# Tuning a minibinder against a Corynebacterium SCP domain protein

The target is the bacterial SCP orthologue domain-containing protein from Corynebacterium argentoratense.

Target sequence: MSAHNTPSINQQVASWARGAAETPSRSLLASAVRETVAYAASLRPGKSVELRVPPFAAAQLIDGPAHKRGTPPNVVEISPKDWILCVLGEQTINDAASASLSGTRAGEVQSVLDHMAG

Starting binder sequence: MEYGITLNEIYEDLQKLAEYVLYGAGAKNEEESLKLFEKIFKGYFEYVVKRMIEEGFSEEEIKERVKWIFEVFENIKLDIIEKWEKKRAAQ

Folding the sequences together gives this model.
Amino acid sequence: MSAHNTPSINQQVASWARGAAETPSRSLLASAVRETVAYAASLRPGKSVELRVPPFAAAQLIDGPAHKRGTPPNVVEISPKDWILCVLGEQTINDAASASLSGTRAGEVQSVLDHMAG
Amino acid sequence: MEYGITLNEIYEDLQKLAEYVLYGAGAKNEEESLKLFEKIFKGYFEYVVKRMIEEGFSEEEIKERVKWIFEVFENIKLDIIEKWEKKRAAQ
């Protein structure tokens, strides 16, 4: 993990995700989600897993065979709040209540999250 | 221009269209930006739906993609509105 490129999460967003503060502005939340999703994709680039954090961001990540027709075989969908908690290292992707994992490799997103916690 | 039909390509392509509306098209106010974005979105949507049909997507797969397309579209409209609100607040 490169500390020089790790985005810091706005404290209001982090506190809100923990249930300790009011909902941040849409702009702050969108920035936090988009920056962290982009960073996650940069750590393990590839097309094997589709990560979606509606309504703010989506990315492909993790090397491996690409899907040849339409929908990728591995998908993670997760809420912004739960995504932020995962990025903070305060829950795993499998424990996130809003997370929907599809495909045998979707859980590999956790390896990226492990590198982001810190 | 060719647009993709995966979840992330849909997101990336709509973001690029929004960037054009905000920074490339010369719109002078919020109303012009939104009208232009809505116009471009209509062409984008027709293209992507047609492509999903040609690629053999089921009705359910198309409905799921359409839901995502509109979620992203509506969110980007909020990005455009917030950009102009910040510009007005700085005066």

All structures and mutation effects described here come from computation, and none has been measured experimentally.

## Round 1: p.Glu71Met

The binder mutation p.Glu71Met, in helix 3, far outperforms the starting design in silico. The glutamate only grazes target Pro54 and Pro55, whereas methionine settles against both. Proline rings offer a nonpolar surface, which probably suits a flexible hydrophobic side chain better than a carboxylate. This variant becomes the template, the design on which further mutations are made.

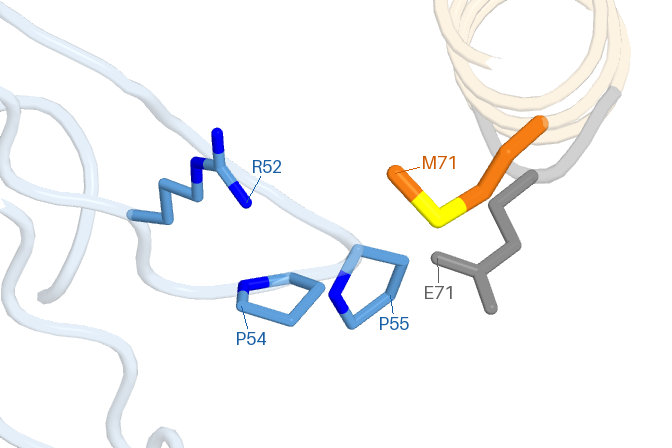
Binder p.Glu71Met, with the old side chain gray, the new one orange, and target Arg52, Pro54 and Pro55 blue. Each close-up shows one of several predicted models, with close polar atoms joined by dashes; the description keeps to bonds found in a majority of the models.

## Round 2: p.Met71Tyr

With p.Met71Tyr at the same position, predicted affinity falls sharply. Tyrosine reaches target Pro54 but not Pro55, and binder Phe57 and Glu61 lose their packing against target Arg69 and Gly70, respectively. A rigid ring seems less able than methionine to follow the proline surface. The template keeps Met71.

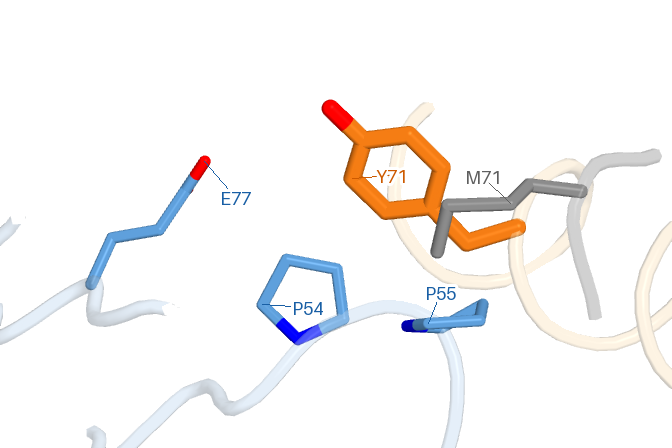
Binder p.Met71Tyr with target Pro54, Pro55 and Glu77.

## Round 3: p.Phe57Val

In a binder loop, p.Phe57Val is predicted to be deleterious. Phenylalanine rests against target Arg69, while the smaller valine meets Gly70 instead. The binder shifts and gains contacts elsewhere, but its Met71 leaves target Pro55. A flat aromatic face may be what holds this loop against the arginine, and Phe57 stays.

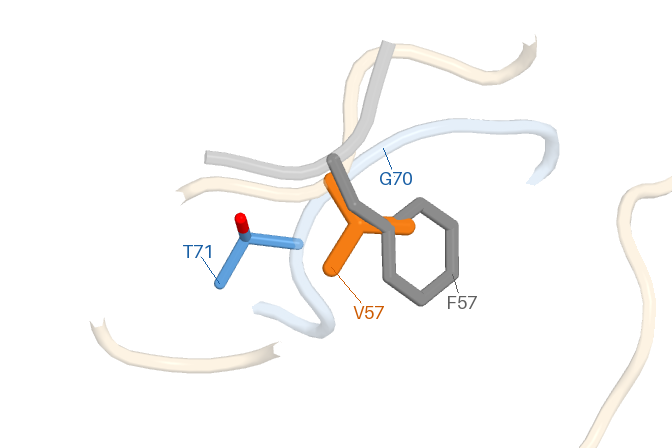
Binder p.Phe57Val with target Gly70 and Thr71, the old binder overlaid on the new pose.

## Round 4: p.Glu61Lys

The helix 3 charge reversal p.Glu61Lys underperforms badly in silico. Glutamate forms a salt bridge with target Arg69 and a hydrogen bond to the Gly70 backbone. Lysine makes neither and sits near the like charge of target Arg52, and the binder moves. Lost attraction and added repulsion probably both contribute, and Glu61 is retained.

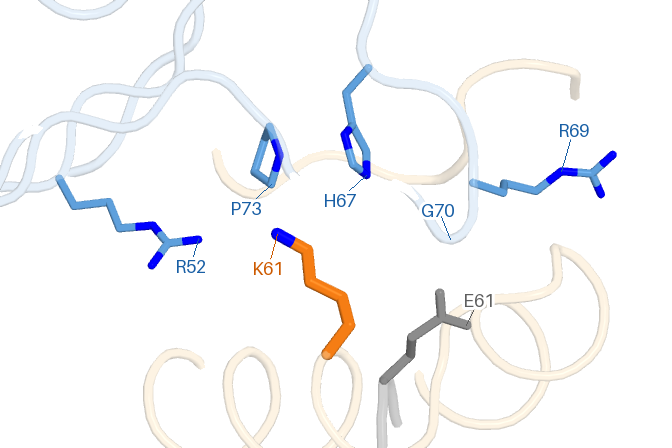
Binder p.Glu61Lys with target Arg52, His67, Arg69, Gly70 and Pro73.

## Round 5: p.Glu82Tyr

A variant carrying p.Glu82Tyr, further along helix 3, is predicted to bind much more weakly. Glutamate lies against target Arg26 and Ser27, pairing with the arginine's charge. Tyrosine instead contacts target Ala30, Arg34 and the Ser31 backbone. The binder repositions, and its Leu7, Asn8 and Tyr11 lose existing contacts, for which the new ones apparently cannot compensate. The template is unchanged.

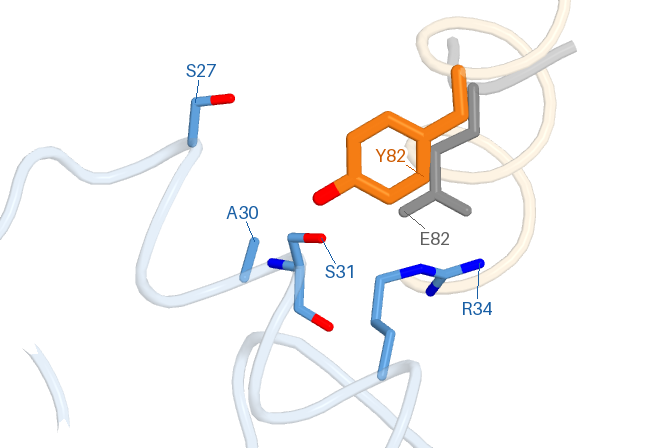
Binder p.Glu82Tyr with target Ser27, Ala30, Ser31 and Arg34, the old binder overlaid on the new pose.

## Round 6: p.Asn75Ser

Shortening a helix 3 side chain through p.Asn75Ser is predicted to be highly damaging. Asparagine hydrogen-bonds to target Arg26 and Arg34 while nestling against Pro55 and Phe56. Serine keeps only Arg26 and Pro55 as partners, suggesting that it is too short to span this site. Binder Asp79 also loses its salt bridge to target Arg34. Asn75 remains.

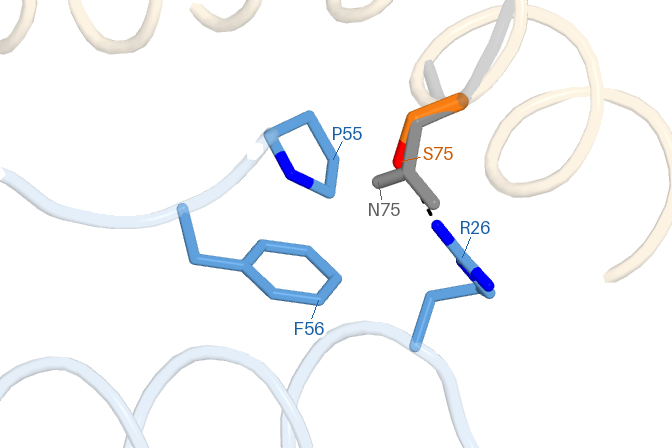
Binder p.Asn75Ser with target Arg26, Pro55 and Phe56, the old binder overlaid on the new pose.

## Round 7: p.Tyr11Ala

Predicted affinity falls steeply with p.Tyr11Ala in helix 1. Tyrosine covers the target from Pro55 through Ala58 and hydrogen-bonds to the Pro55 backbone, whereas alanine makes no lasting contact. Uncovering this largely nonpolar stretch is the likely cost, and the template keeps Tyr11.

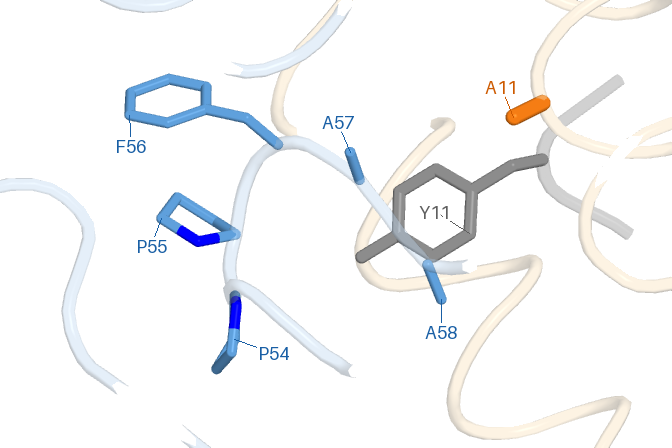
Binder p.Tyr11Ala with target Pro54, Pro55, Phe56, Ala57 and Ala58.

## Round 8: p.Glu82Gln

The acid-to-amide mutation p.Glu82Gln underperforms the template by a wide margin in silico. Glutamine hydrogen-bonds to target Arg26, but the salt bridge and the packing against Arg26 and Ser27 disappear. Because the side chains are similar in size, this comparison points to the negative charge more clearly than the tyrosine variant does. Glu82 is kept.

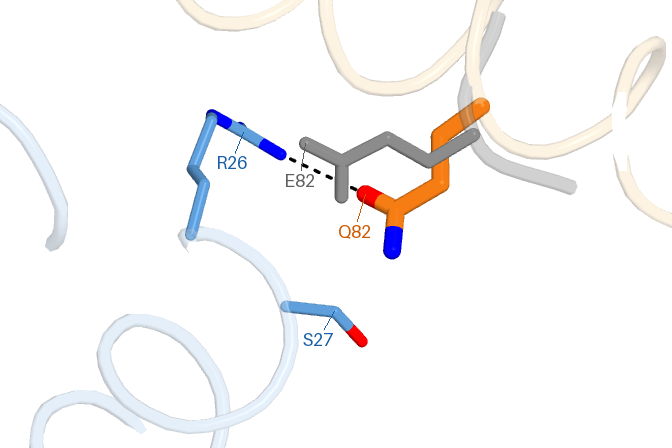
Binder p.Glu82Gln with target Arg26 and Ser27.

## Round 9: p.Asn8Gln

Lengthening a helix 1 side chain through p.Asn8Gln is predicted to be beneficial. Both amides lie against target Ala58 and Ala59, but where asparagine simply touches Gln60, glutamine hydrogen-bonds to its backbone. The extra methylene plausibly brings the amide within reach of the target strand. Gln8 joins Met71 in the template.

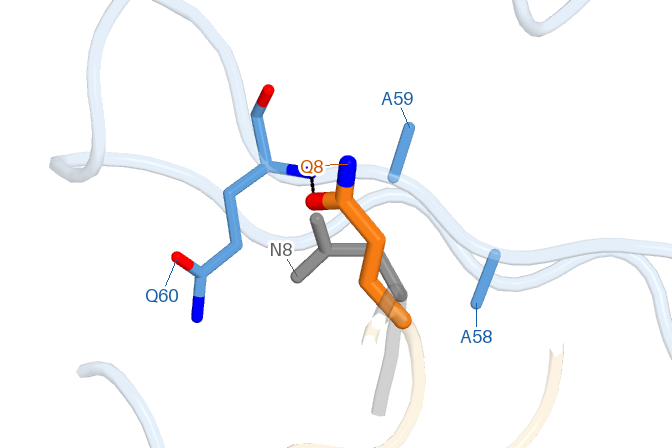
Binder p.Asn8Gln with target Ala58, Ala59 and Gln60.

## Round 10: p.Asp79Ile

With p.Asp79Ile in helix 3, predicted affinity rises. Aspartate's salt bridges to target Arg26 and Arg34 give way to isoleucine resting against Arg26. Binder Gln15 now hydrogen-bonds to target Arg34, and binder Asn75 to the target's Pro55 backbone, although Asn75 and Tyr11 give up earlier hydrogen bonds. Nonpolar contact and this rearrangement may outweigh the salt bridges, since charged groups pay a price for shedding water. Ile79 enters the template.

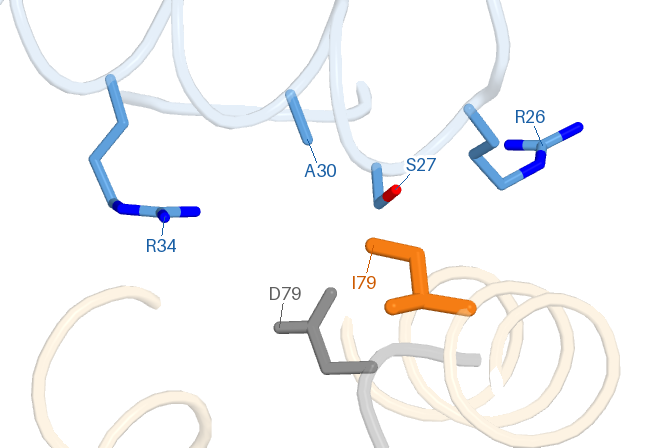
Binder p.Asp79Ile with target Arg26, Ser27, Ala30 and Arg34.

## Round 11: p.Gln8Tyr

Back in helix 1, p.Gln8Tyr is predicted to be strongly deleterious. Tyrosine still covers target Ala58 and Ala59 but lacks the hydrogen bond to the Gln60 backbone. The bonds from binder Gln15 to target Arg34 and from binder Asn75 to target Pro55 also vanish. A well-placed amide appears to matter more here than bulk, and Gln8 stays.

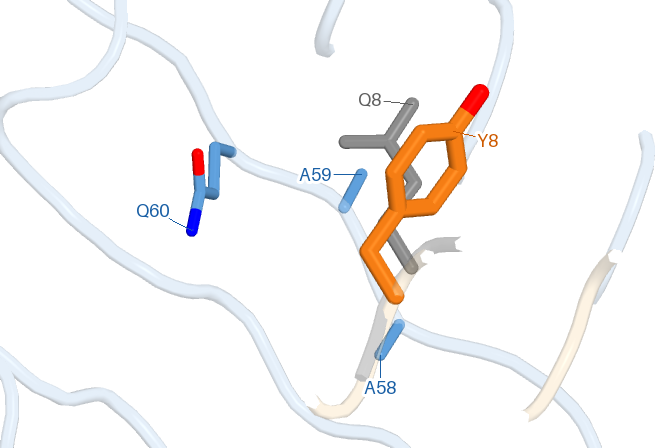
Binder p.Gln8Tyr with target Ala58, Ala59 and Gln60.

## Round 12: p.Phe57Ile

The loop variant p.Phe57Ile is predicted to bind far more weakly. Isoleucine touches target Arg69 as phenylalanine does, so the local contacts alone do not explain the drop. Further away, binder Gln15 leaves target Arg34 and binder Met71 leaves target Pro54. As with valine, a branched aliphatic residue may seat the binder less well than a ring. Phe57 is retained.

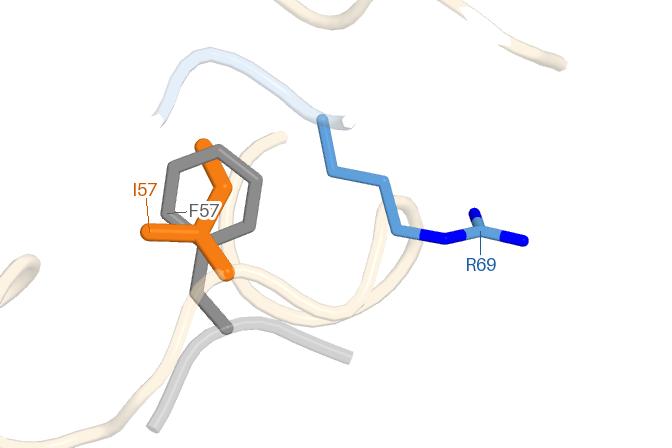
Binder p.Phe57Ile with target Arg69, the old binder overlaid on the new pose.

## Round 13: p.Leu7Tyr

In silico, the helix 1 mutation p.Leu7Tyr greatly underperforms the template. Leucine fits against target Glu50, Arg52 and Ala58, and tyrosine misses Ala58. One helical turn away, binder Tyr11 loses target Pro55 and Ala58 and meets Arg34 instead. The larger ring may be disturbing its neighbour, and the template keeps Leu7.

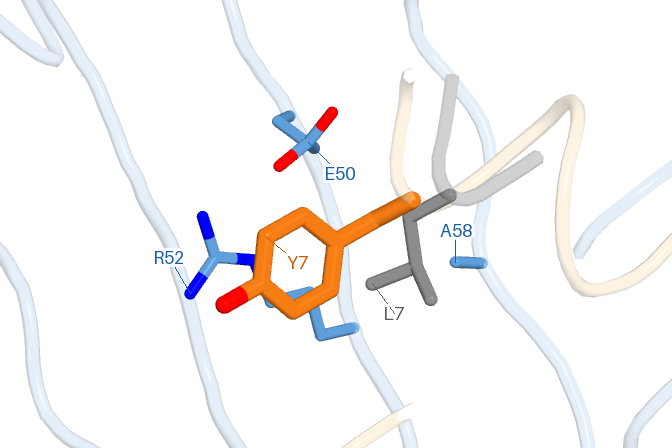
Binder p.Leu7Tyr with target Glu50, Arg52 and Ala58.

## Round 14: p.Asn75Glu

Adding a charge to helix 3 through p.Asn75Glu is predicted to be severely damaging. Glutamate gains a salt bridge with target Arg26 and still touches Pro55 and Phe56, but lacks asparagine's hydrogen bond to the Pro55 backbone. Unlike an amide, a carboxylate cannot donate to a backbone carbonyl. Together with the serine result, this suggests that both length and hydrogen-bonding pattern matter. Asn75 stays.

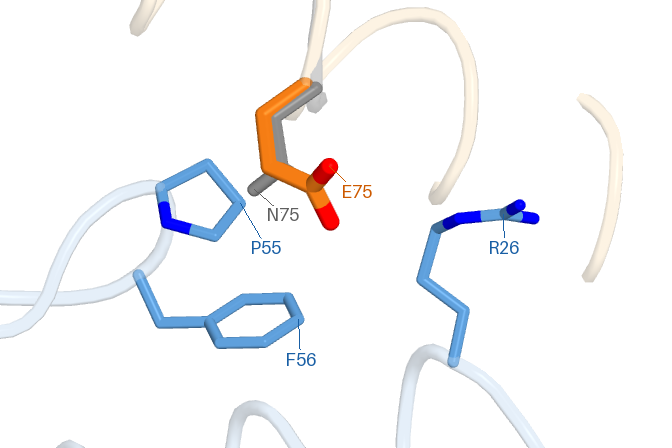
Binder p.Asn75Glu with target Arg26, Pro55 and Phe56.

## Round 15: p.Leu7Phe

Predicted affinity falls a long way with p.Leu7Phe. Like tyrosine, phenylalanine keeps target Glu50 and Arg52 but loses Ala58, and binder Tyr11 again parts from target Pro55 and Ala58. The repeated pattern implicates the aromatic ring more than tyrosine's hydroxyl. Leu7 remains in the template.

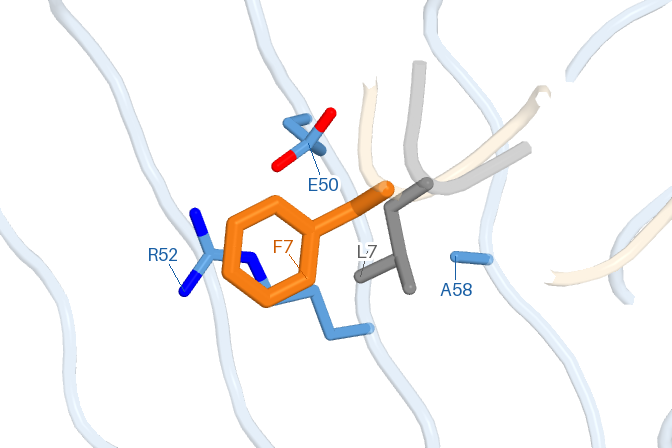
Binder p.Leu7Phe with target Glu50, Arg52 and Ala58.

## Round 16: p.Lys86Glu

Near the C-terminal end of helix 3, p.Lys86Glu is predicted to be neutral. Lysine hydrogen-bonds to target Ser25, while glutamate only brushes Ser25 and Ser27. That bond probably adds little, as is common at the rim of an interface, where water can substitute. With no clear gain, the template keeps Lys86.

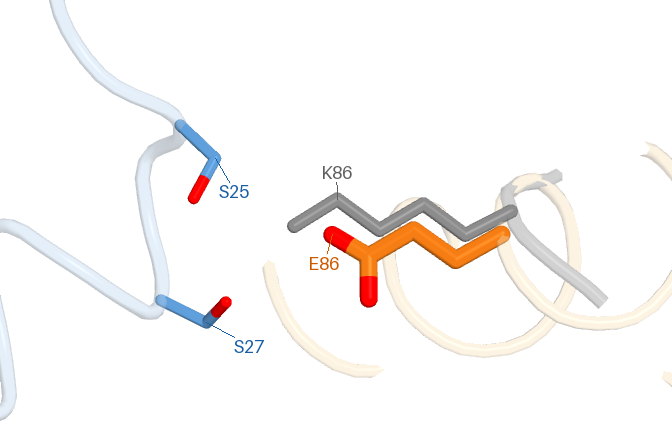
Binder p.Lys86Glu with target Ser25 and Ser27.

## Round 17: p.Ile79Gln

The helix 3 variant p.Ile79Gln is predicted to bind more weakly. Either side chain leans on target Arg26, although with glutamine, binder Leu7 loses touch with target Glu50. These contacts explain little, but isoleucine's lead over both aspartate and glutamine suggests a preference for a nonpolar residue. Ile79 is kept.

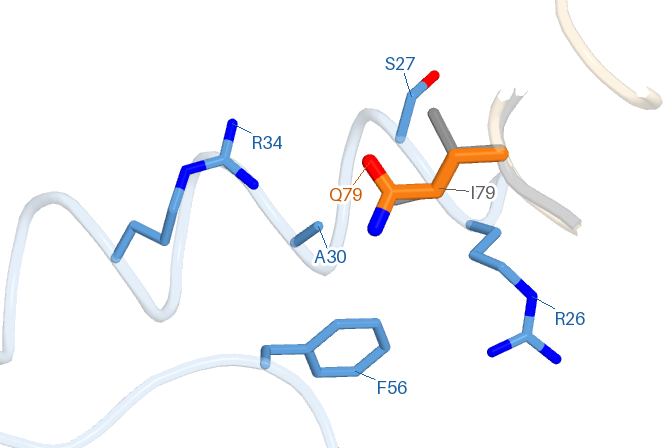
Binder p.Ile79Gln with target Arg26, Ser27, Ala30, Arg34 and Phe56.

## The resulting design

The best design combines p.Asn8Gln, p.Glu71Met and p.Asp79Ile. It far outperforms the starting binder in silico, and its interface is modelled with confidence.

Final binder sequence: MEYGITLQEIYEDLQKLAEYVLYGAGAKNEEESLKLFEKIFKGYFEYVVKRMIEEGFSEEEIKERVKWIFMVFENIKLIIIEKWEKKRAAQ

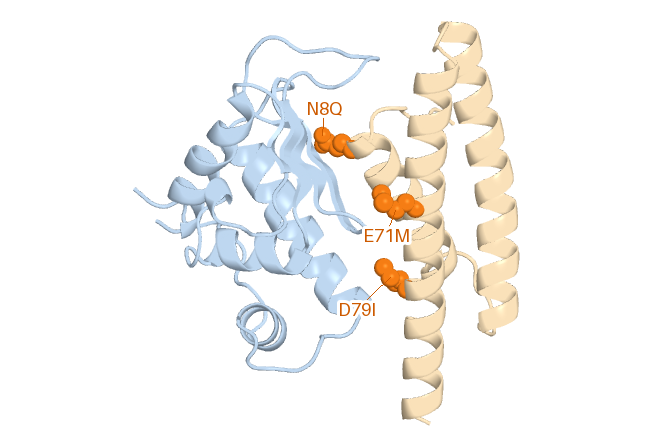
The final complex, with the target pale blue, the binder pale orange, and binder Gln8, Met71 and Ile79 as orange spheres.

## What this target wants from a binder

The predictions favor close coverage of the target's nonpolar stretch from Pro54 to Ala58. The binder supplies a flexible Met71 over the prolines, an aromatic Tyr11 along the stretch, and an aliphatic Leu7 reaching target Glu50, Arg52 and Ala58. Beside these, neutral amides of suitable length do best: binder Gln8 and Asn75 hydrogen-bond to the target backbone at Gln60 and Pro55, respectively.

Around the target's arginines, the preferred chemistry depends on position. Near target Arg26, the predictions favor glutamate at binder position 82 but hydrophobic isoleucine at 79. Near target Arg69, they favor aromatic Phe57 on the binder, and glutamate over lysine at 61. The salt bridges of these glutamates appear in earlier templates but not in the final model, where binder Glu82 hydrogen-bonds to target Arg26 and Ser27.

On the binder, the predictions argue against the aromatic replacements tried at 7, 8, 71 and 82, against smaller residues at 11, 57 and 75, and against removing the charge at 82. They also discourage adding an acid at 75 merely because a target arginine is close. Position 86, at the rim, is predicted to tolerate either charge.